The binder covers a surface of helices and loops on a Fido domain-containing protein from Eggerthellaceae, where hydrophobic patches lie among charged side chains. All structures and outcomes here are computed predictions, and none has been measured.

The target sequence: MIIRGAEHLPPAANQVNQLMMQLVYEYNHDEGGDPFLREARFHVRFERVHPFEDGNGRTGRILVNRGLMRAGLAPVVILVEERAAYMDLLARSDYDGLAAMLRRLSEAETERMERFAEL

The starting design, a three-helix minibinder of 64 residues: MENDDLLDIIKKAIQEGLKHGGKAAFKIAKAVVDEFKKDYPPDKRTKLRVARFIYNVIADGYFD

The two are predicted to dock like this:
């Protein structure tokens, strides 16, 4: 039950519901204007709440991609070569670093999708 | 309206008592796809974005 190289114990079940409601509220009232930073803050906080027994990384990344797509941006995947850097960013709660990773990966996906559309 | 959709997606996964992230991830991914089909026109751009989203879910695998 060890979470992503960080030794955080998950909250109690009823506490999870309250923490998730607060997290979604903060996400929806994020006035910074940078969708990658909005997603990065949400993702780091989501992983710390740890609402499921397992698969929190996978579900958190699905929700990141939902948010990116709703902002008109391309979805991303954290492939094997990116995983160590990604896990380090989560462990250090590095919101700016994670936002930069998401932006880079999303921009690469946008270029890929534009090439598909031309075919 | 948008905060309702995100909260609903998360609440449904929690309320169904899904303890294993693979099942929760699948249900959340399906809900996201359904949300996009409901909220966006079924044009080539939307179809490509949904296809890439599904590919990314599969390519992510069980990375936790």
């Amino acid at each position: 039950m060890i979470i992503r190289g960080a030794e955080h114990l998950p909250p109690a079940a009823n506490q999870v519901n309250q923490l998730m409601m607060q997290l979604v509220y903060e996400y929806n009232h994020d006035e910074g204007g940078d969708p990658f930073l909005r997603e990065a803050r949400f993702h780091v906080r989501f992983e710390r709440v740890h609402p499921f027994e397992d698969g929190n990384g996978r579900t958190g990344r699905i929700l990141v991609n939902r948010g990116l797509m709703r902002a008109g941006l391309a979805p991303v995947v954290i492939l094997v070569e990116e995983r160590a850097a990604y896990m380090d960013l989560l462990a250090r709660s590095d919101y700016d670093g994670l936002a930069a990773m998401l932006r880079r990966l999303s921009e690469a996906e946008t270029e890929r999708m534009e090439r598909f559309a031309e075919l | 309206m948008e905060n309702d959709d995100l909260l609903d997606i998360i609440k449904k996964a929690i309320q169904e008592g899904l303890k294993h992230g693979g099942k929760a991830a699948f249900k959340i991914a399906k809900a996201v796809v359904d949300e996009f089909k409901k909220d966006y026109p079924p044009d080539k751009r939307t179809k490509l974005r949904v296809a890439r989203f599904i590919y990314n879910v599969i390519a992510d695998g069980y990375f936790d």

Every mutation is in the binder, and each variant is built on the running best and compared with it.

What happens when alanine 24 goes to threonine, alanine 29 to leucine and phenylalanine 63 to tyrosine? Predicted affinity is lower. In helix 2, Thr24 still meets target Phe52, while Leu29 only grazes target Ile62. In the tail, Tyr63 hydrogen-bonds to the target's Ile78 backbone but stops packing against its Tyr86, possibly a poor trade.

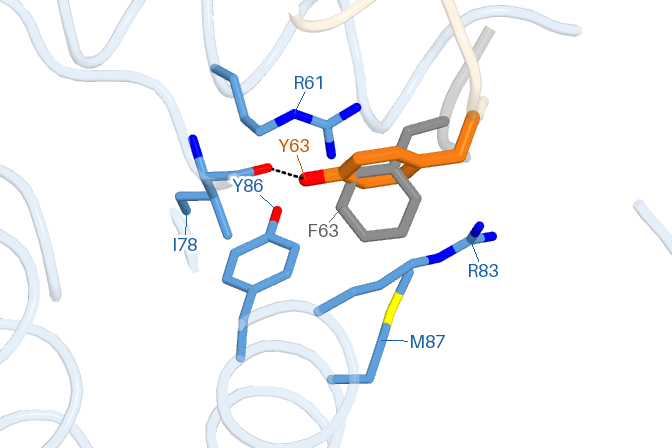
Phenylalanine 63 to tyrosine near target Arg61, Ile78 and Tyr86, with the old side chain gray, the new one orange and target residues blue. Dashes in these pictures mark polar contacts in a single prediction; the text counts only contacts that most of the models share.

How do isoleucine 28 to leucine and asparagine 56 to alanine fare? The modelled interface improves, and both are carried forward. Leu28, in helix 2, adds target Ile62 to its contacts with Thr59 and Leu63. Its shape may suit this hydrophobic patch, offsetting the hydrogen bond to target Val76 that Ala56 gives up in helix 3.

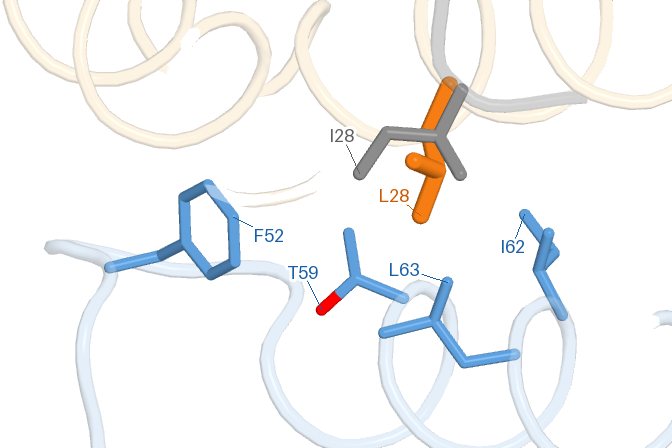
Isoleucine 28 to leucine beside target Thr59, Ile62 and Leu63.

What follows from isoleucine 10 to leucine, alanine 24 to valine and phenylalanine 63 to tryptophan? Predicted affinity is about the same, so the running best stays. Leu10, in helix 1, loses target Met20, Val24 keeps target Phe52, and Trp63 retains most of the old ring's packing.

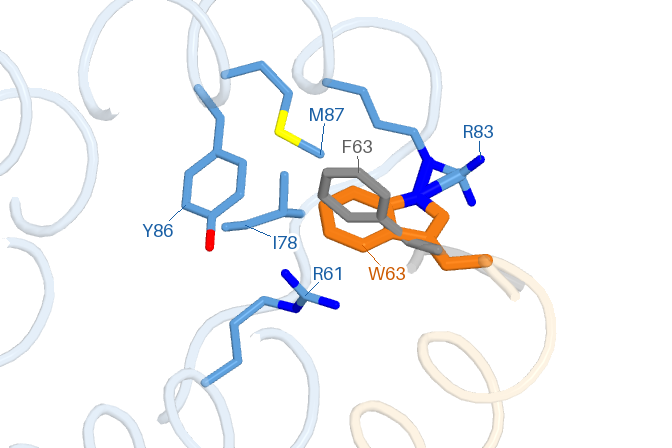
Phenylalanine 63 to tryptophan among target Arg61, Ile78, Arg83 and Tyr86.

What about leucine 7 to asparagine, isoleucine 14 to phenylalanine and phenylalanine 63 to leucine? The combination is predicted to diminish binding. In helix 1, Phe14 keeps the old partners, but polar Asn7 largely withdraws from target Met21 and Val24. Leu63 loses all the ring's packing, so either hydrophobic site could be responsible.

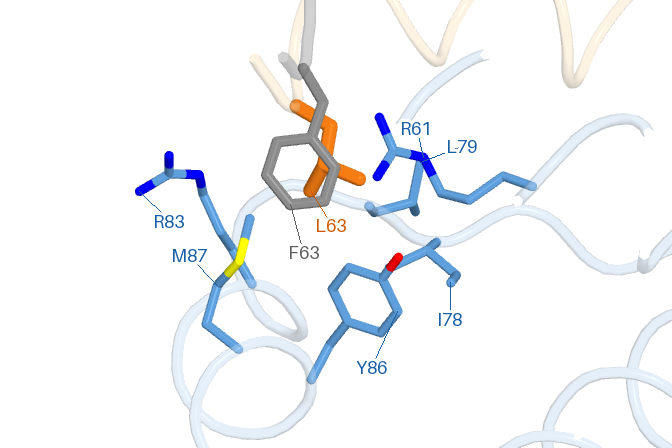
Phenylalanine 63 to leucine near target Arg61, Ile78 and Tyr86.

What comes of leucine 7 to isoleucine with arginine 52 to lysine? Predicted affinity decreases. Ile7 holds target Val24 but loses Met21. In helix 3, Lys52 preserves the salt bridge to target Glu109 while trading Met113 for Pro75. Keeping hydrophobicity and charge is apparently not enough.

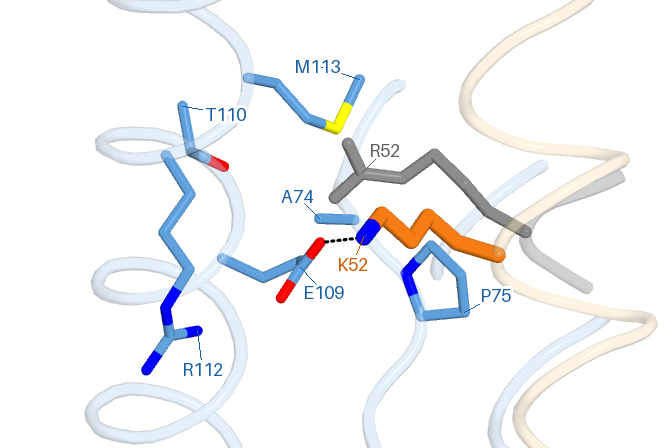
Arginine 52 to lysine near target Pro75, Glu109 and Met113.

And valine 32 to threonine with arginine 52 to alanine? The modelled interface deteriorates sharply. Thr32, in helix 2, still lies against target Arg66. The short Ala52 touches target Pro75 but gives up the Glu109 salt bridge and Met113 packing, which may contribute to the drop.

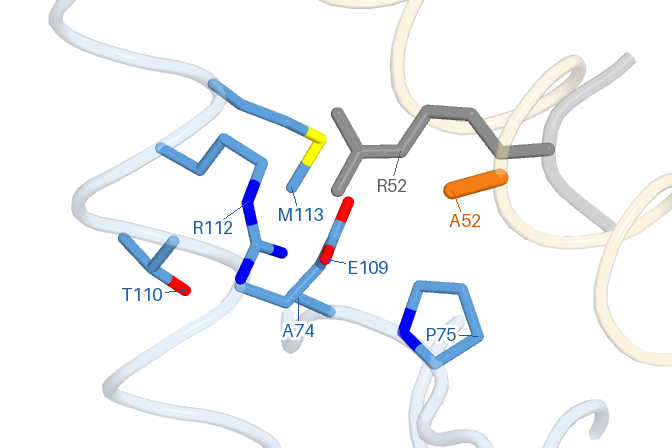
Arginine 52 to alanine near target Pro75, Glu109 and Met113.

What do alanine 24 to valine and arginine 49 to tyrosine do? Predicted affinity hardly moves. Val24 again meets target Phe52. In helix 3, Arg49 packs only against target Gly72, whereas Tyr49 covers that whole loop through Pro75, plus Met69 and Met113. Contacts lost elsewhere may cancel the gain.

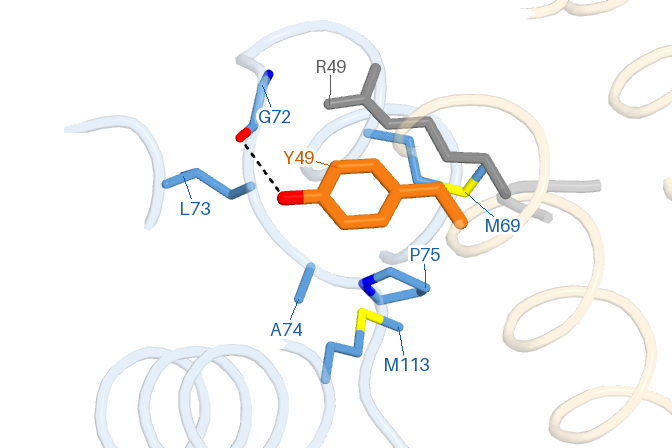
Arginine 49 to tyrosine beside target Met69, Gly72 to Pro75 and Met113.

How does the binder take leucine 7 to valine, glutamate 35 to aspartate and aspartate 64 to leucine? Predicted affinity is lower. Val7 loses target Met21, and the shorter Asp35, in helix 2, drops the salt bridges to target Arg66 and Arg70. The terminal Leu64 merely brushes three target arginines, unpromising company for a hydrophobic side chain.

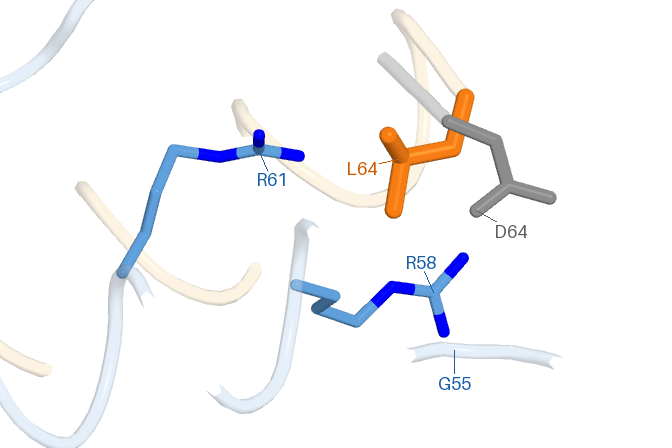
Aspartate 64 to leucine near target Gly55, Arg58 and Arg61.

What results from valine 32 to isoleucine, arginine 49 to tryptophan and glycine 61 to tyrosine? They are predicted to diminish binding. Ile32 keeps target Arg66, Trp49 spreads over the target's Gly72 loop, and Tyr61, late in helix 3, reaches target Arg58. Binder Phe63 loses target Arg61, however, perhaps because the added bulk shifts the tail.

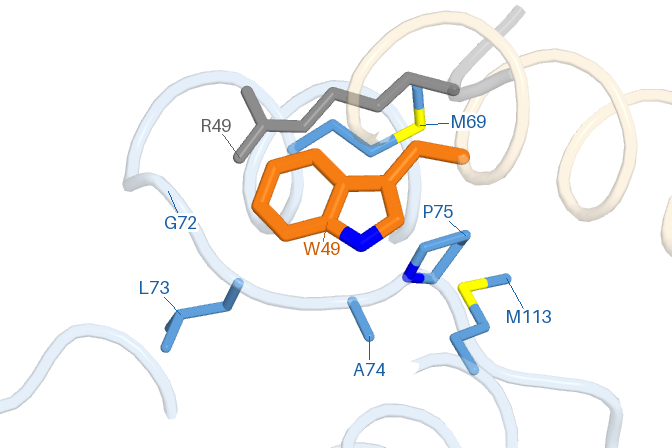
Arginine 49 to tryptophan beside target Met69, Gly72 to Pro75 and Met113.

What if valine 32 to threonine and arginine 52 to alanine are joined by arginine 49 to leucine? Predicted affinity matches the running best, which stays. Thr32 keeps target Arg66, Ala52 again lacks the salt bridge, and Leu49 moves from target Gly72 to Met113. Only Leu49 separates this variant from the earlier, much poorer pair, so the recovery traces to it, plausibly through hydrophobic packing on the methionine.

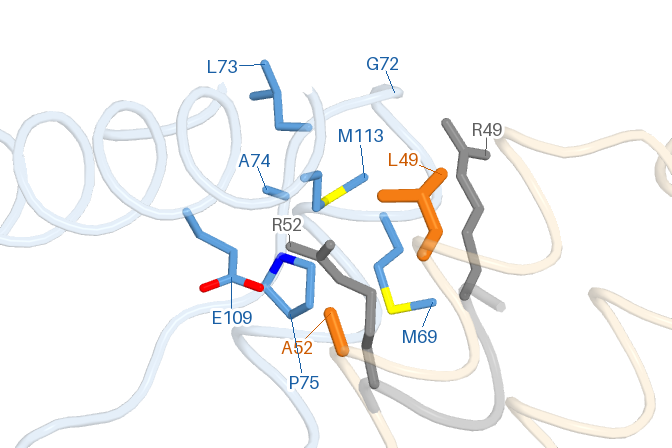
Arginine 52 to alanine and arginine 49 to leucine near target Pro75, Glu109 and Met113.

Where do glutamate 35 to aspartate, phenylalanine 36 to valine and phenylalanine 63 to arginine lead? Predicted affinity decreases steeply. Asp35 keeps both salt bridges this time, and neighbouring Val36 still meets target Met69. Arg63 finds no stable contact, and its positive charge probably suits a site flanked by target Arg61 and Arg83 poorly.

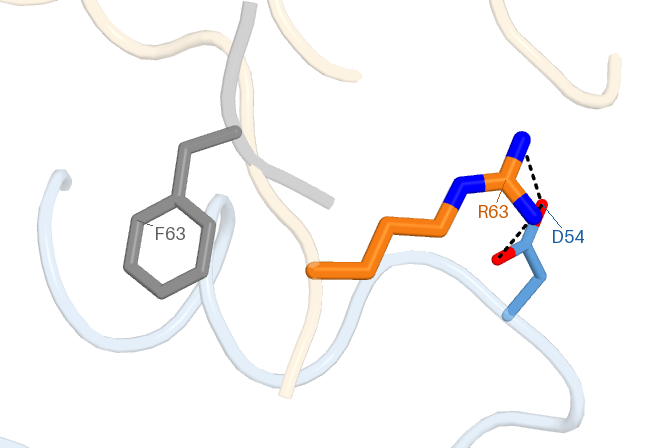
Phenylalanine 63 to arginine, with target Asp54 drawn and the old binder overlaid on the new pose.

What happens in helix 1 with aspartate 5 to lysine, leucine 6 to valine and isoleucine 10 to leucine? The trio is predicted to boost binding and joins the running best. Lys5 makes no lasting contact, and Val6 keeps only target Arg66, which gains a salt bridge from binder Asp4. Leu10 shifts from target Met20 and Leu63 to Phe46 and Phe52. It brought no gain in an earlier combination, so context probably matters.

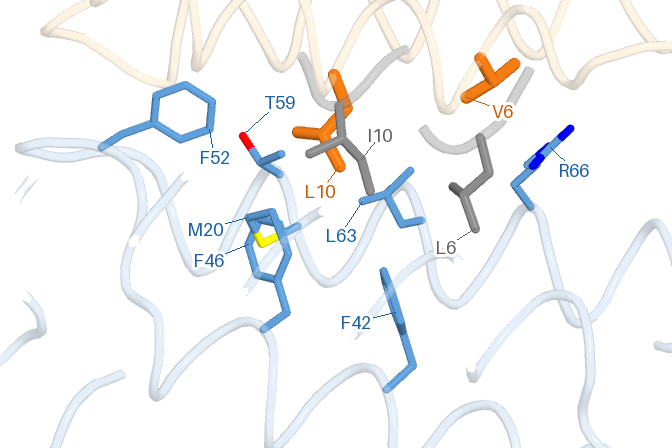
Isoleucine 10 to leucine and leucine 6 to valine near target Phe46, Phe52 and Arg66.

How about leucine 10 to phenylalanine, lysine 11 to arginine and aspartate 60 to asparagine? The modelled interface deteriorates. Phe10 touches more of the hydrophobic patch, but Arg11 leaves target Val24. In helix 3, neutral Asn60 exchanges the salt bridge to target Arg61 for hydrogen bonds, perhaps a poor bargain on this positive surface.

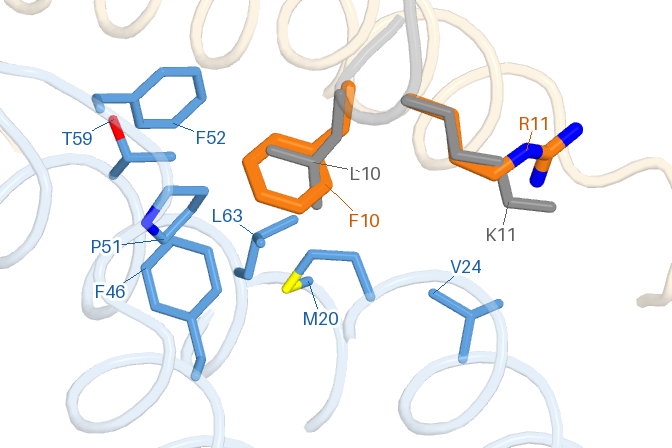
Leucine 10 to phenylalanine and lysine 11 to arginine near target Met20, Val24, Phe46 and Phe52.

What is the effect of histidine 20 to serine, glycine 22 to histidine and arginine 49 to leucine? Predicted affinity is much higher, and all three are carried forward. Ser20, in the loop before helix 2, keeps the hydrogen bond to target Asp54. Where glycine made only glancing contact, His22 packs against target Asp54 and Gly55 and hydrogen-bonds to Arg58. Leu49 leaves the target's Gly72 loop but keeps Met113. Its earlier showing suggests that it helps, though the shares cannot be separated here.

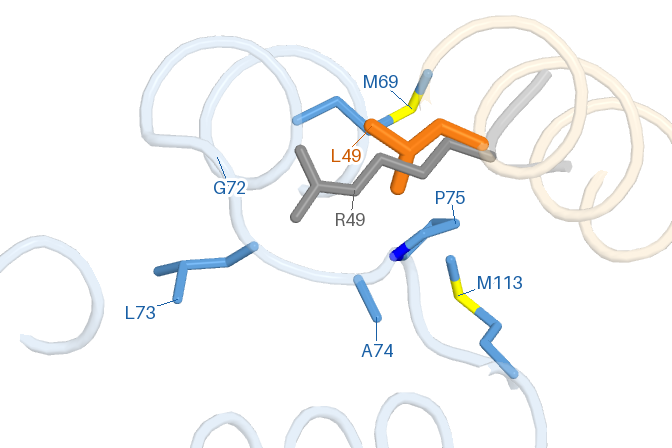
Arginine 49 to leucine near target Gly72, Leu73 and Met113.

What do leucine 7 to serine and leucine 49 to tryptophan bring? Predicted affinity is far lower. Small, polar Ser7 gives up packing on target Val24 and Tyr27, while Trp49 leaves target Met113 for Leu73, Ala74 and Pro75. Both leucines may have been useful hydrophobic anchors.

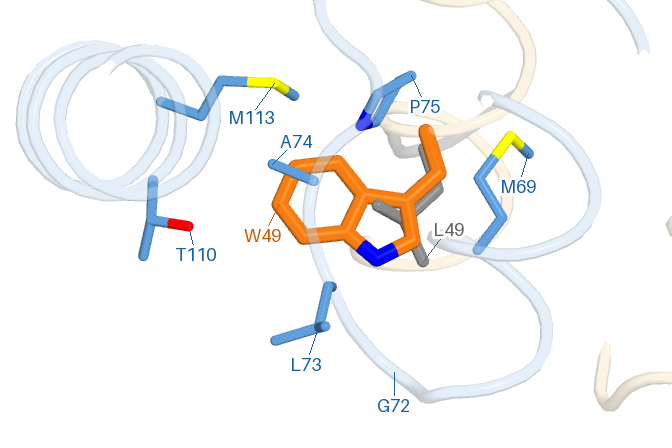
Leucine 49 to tryptophan near target Leu73, Ala74, Pro75 and Met113.

How do arginine 52 to tyrosine and alanine 59 to glycine compare? Predicted affinity is essentially unchanged, and neither is kept. Gly59, in helix 3, loosens its contact with target Val77. Tyr52 keeps target Pro75 and Met113, shedding both the Glu109 salt bridge and the like charge near Arg112, effects that may offset each other.

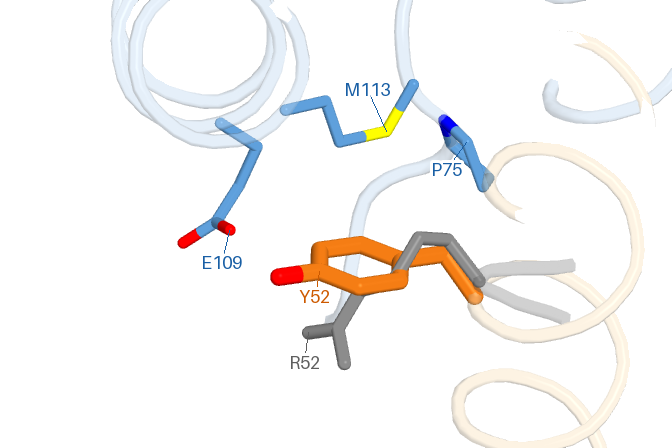
Arginine 52 to tyrosine beside target Pro75, Glu109 and Met113.

What follows valine 6 to tryptophan, tyrosine 62 to glutamine and phenylalanine 63 to tryptophan? The modelled interface deteriorates badly. Trp63 keeps the ring's packing, and Gln62 loses only a faint contact with target Arg83. Trp6 adds target Val24 and Leu63, but binder Asp4, Leu7 and Lys11 all lose contacts, suggesting that it crowds helix 1.

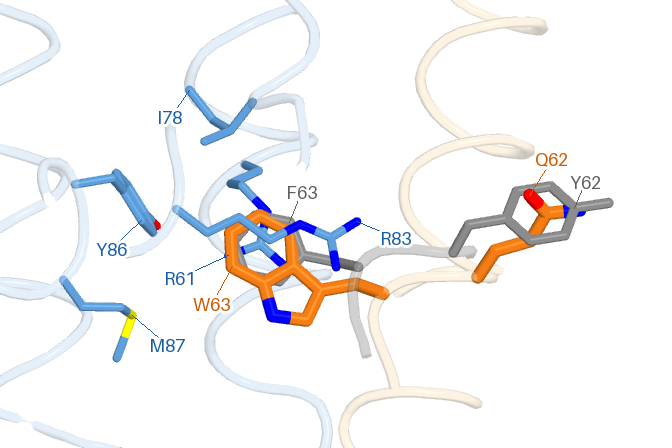
Phenylalanine 63 to tryptophan and tyrosine 62 to glutamine near target Arg61, Arg83 and Tyr86.

And lysine 19 to tyrosine, alanine 29 to tyrosine and phenylalanine 63 to tryptophan? Predicted affinity stays level, leaving the running best in place. In the loop, Tyr19 preserves a backbone hydrogen bond to target Glu53, which needs no particular side chain. Tyr29, like alanine, scarcely meets target Ile62, and Trp63 adds target Met87 without evident benefit.

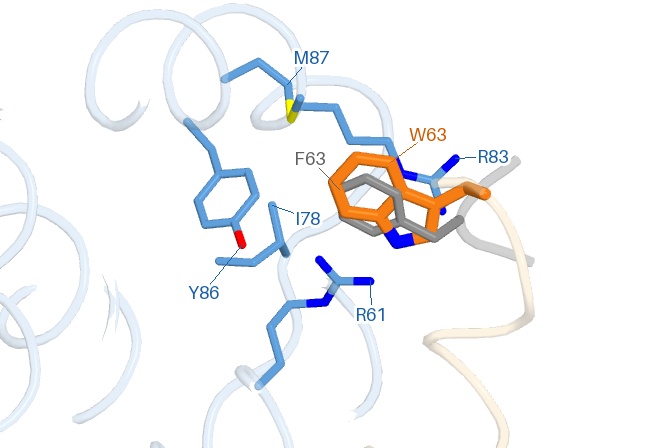
Phenylalanine 63 to tryptophan among target Arg61, Ile78, Tyr86 and Met87.

What about serine 20 to proline, leucine 49 to glutamate and arginine 52 to lysine? Together they are predicted to diminish binding greatly. Pro20 loses the hydrogen bond to target Asp54, and binder Lys19 and Gly21 lose backbone bonds too, as if proline distorts the loop. Glu49 sets a charge against hydrophobic target Met113, which Lys52 no longer touches.

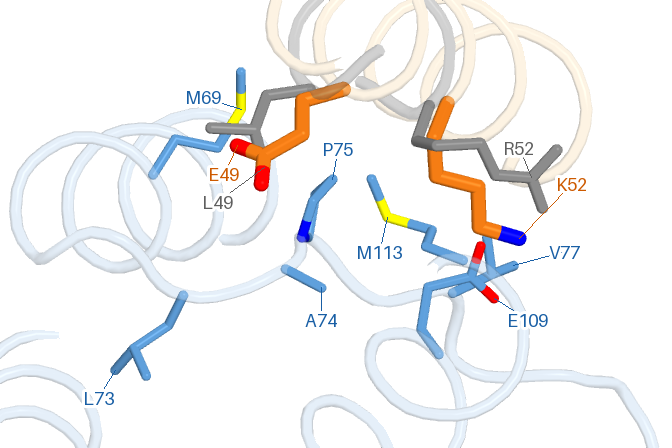
Arginine 52 to lysine and leucine 49 to glutamate near target Pro75, Glu109 and Met113.

The best design overall is the variant that introduced Ser20, His22 and Leu49, on top of Leu28, Ala56, Lys5, Val6 and Leu10. Its modelled interface is confident, and its predicted affinity is far higher than the starting design's.

Its sequence: MENDKVLDILKKAIQEGLKSGHKAAFKLAKAVVDEFKKDYPPDKRTKLLVARFIYAVIADGYFD

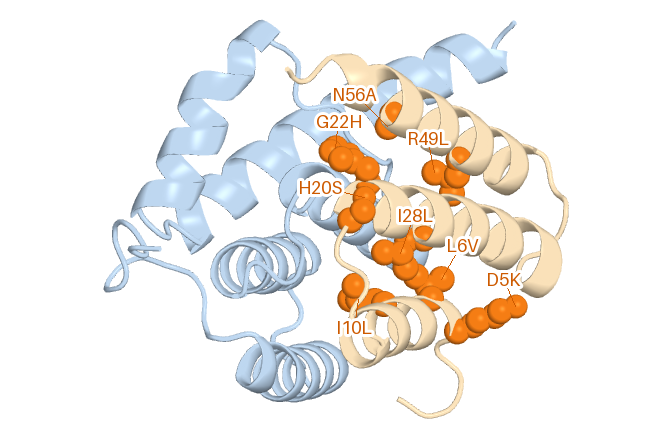
The final complex, with the target pale blue, the binder pale orange and side chains that differ from the start as orange spheres.

Although mutations always came in groups, the predictions favor moderately sized hydrophobic side chains at binder positions 7, 10, 28 and 49. Leucines there cover the target's Val24, Phe46 and Phe52, Leu63, and Met113, respectively. Position 63 appears to need phenylalanine, or possibly tryptophan, against target Ile78 and Tyr86, while position 52 can be arginine or tyrosine.

The polar contacts they favor are Glu35 and Asp60 facing the target's arginines, and Ser20 and His22 hydrogen-bonding to target Asp54 and Arg58. They argue against replacing Leu7 and against proline at 20, tryptophan at 6 or 49, and leucine or arginine at 63. Extra bulk often adds contacts here without raising predicted affinity.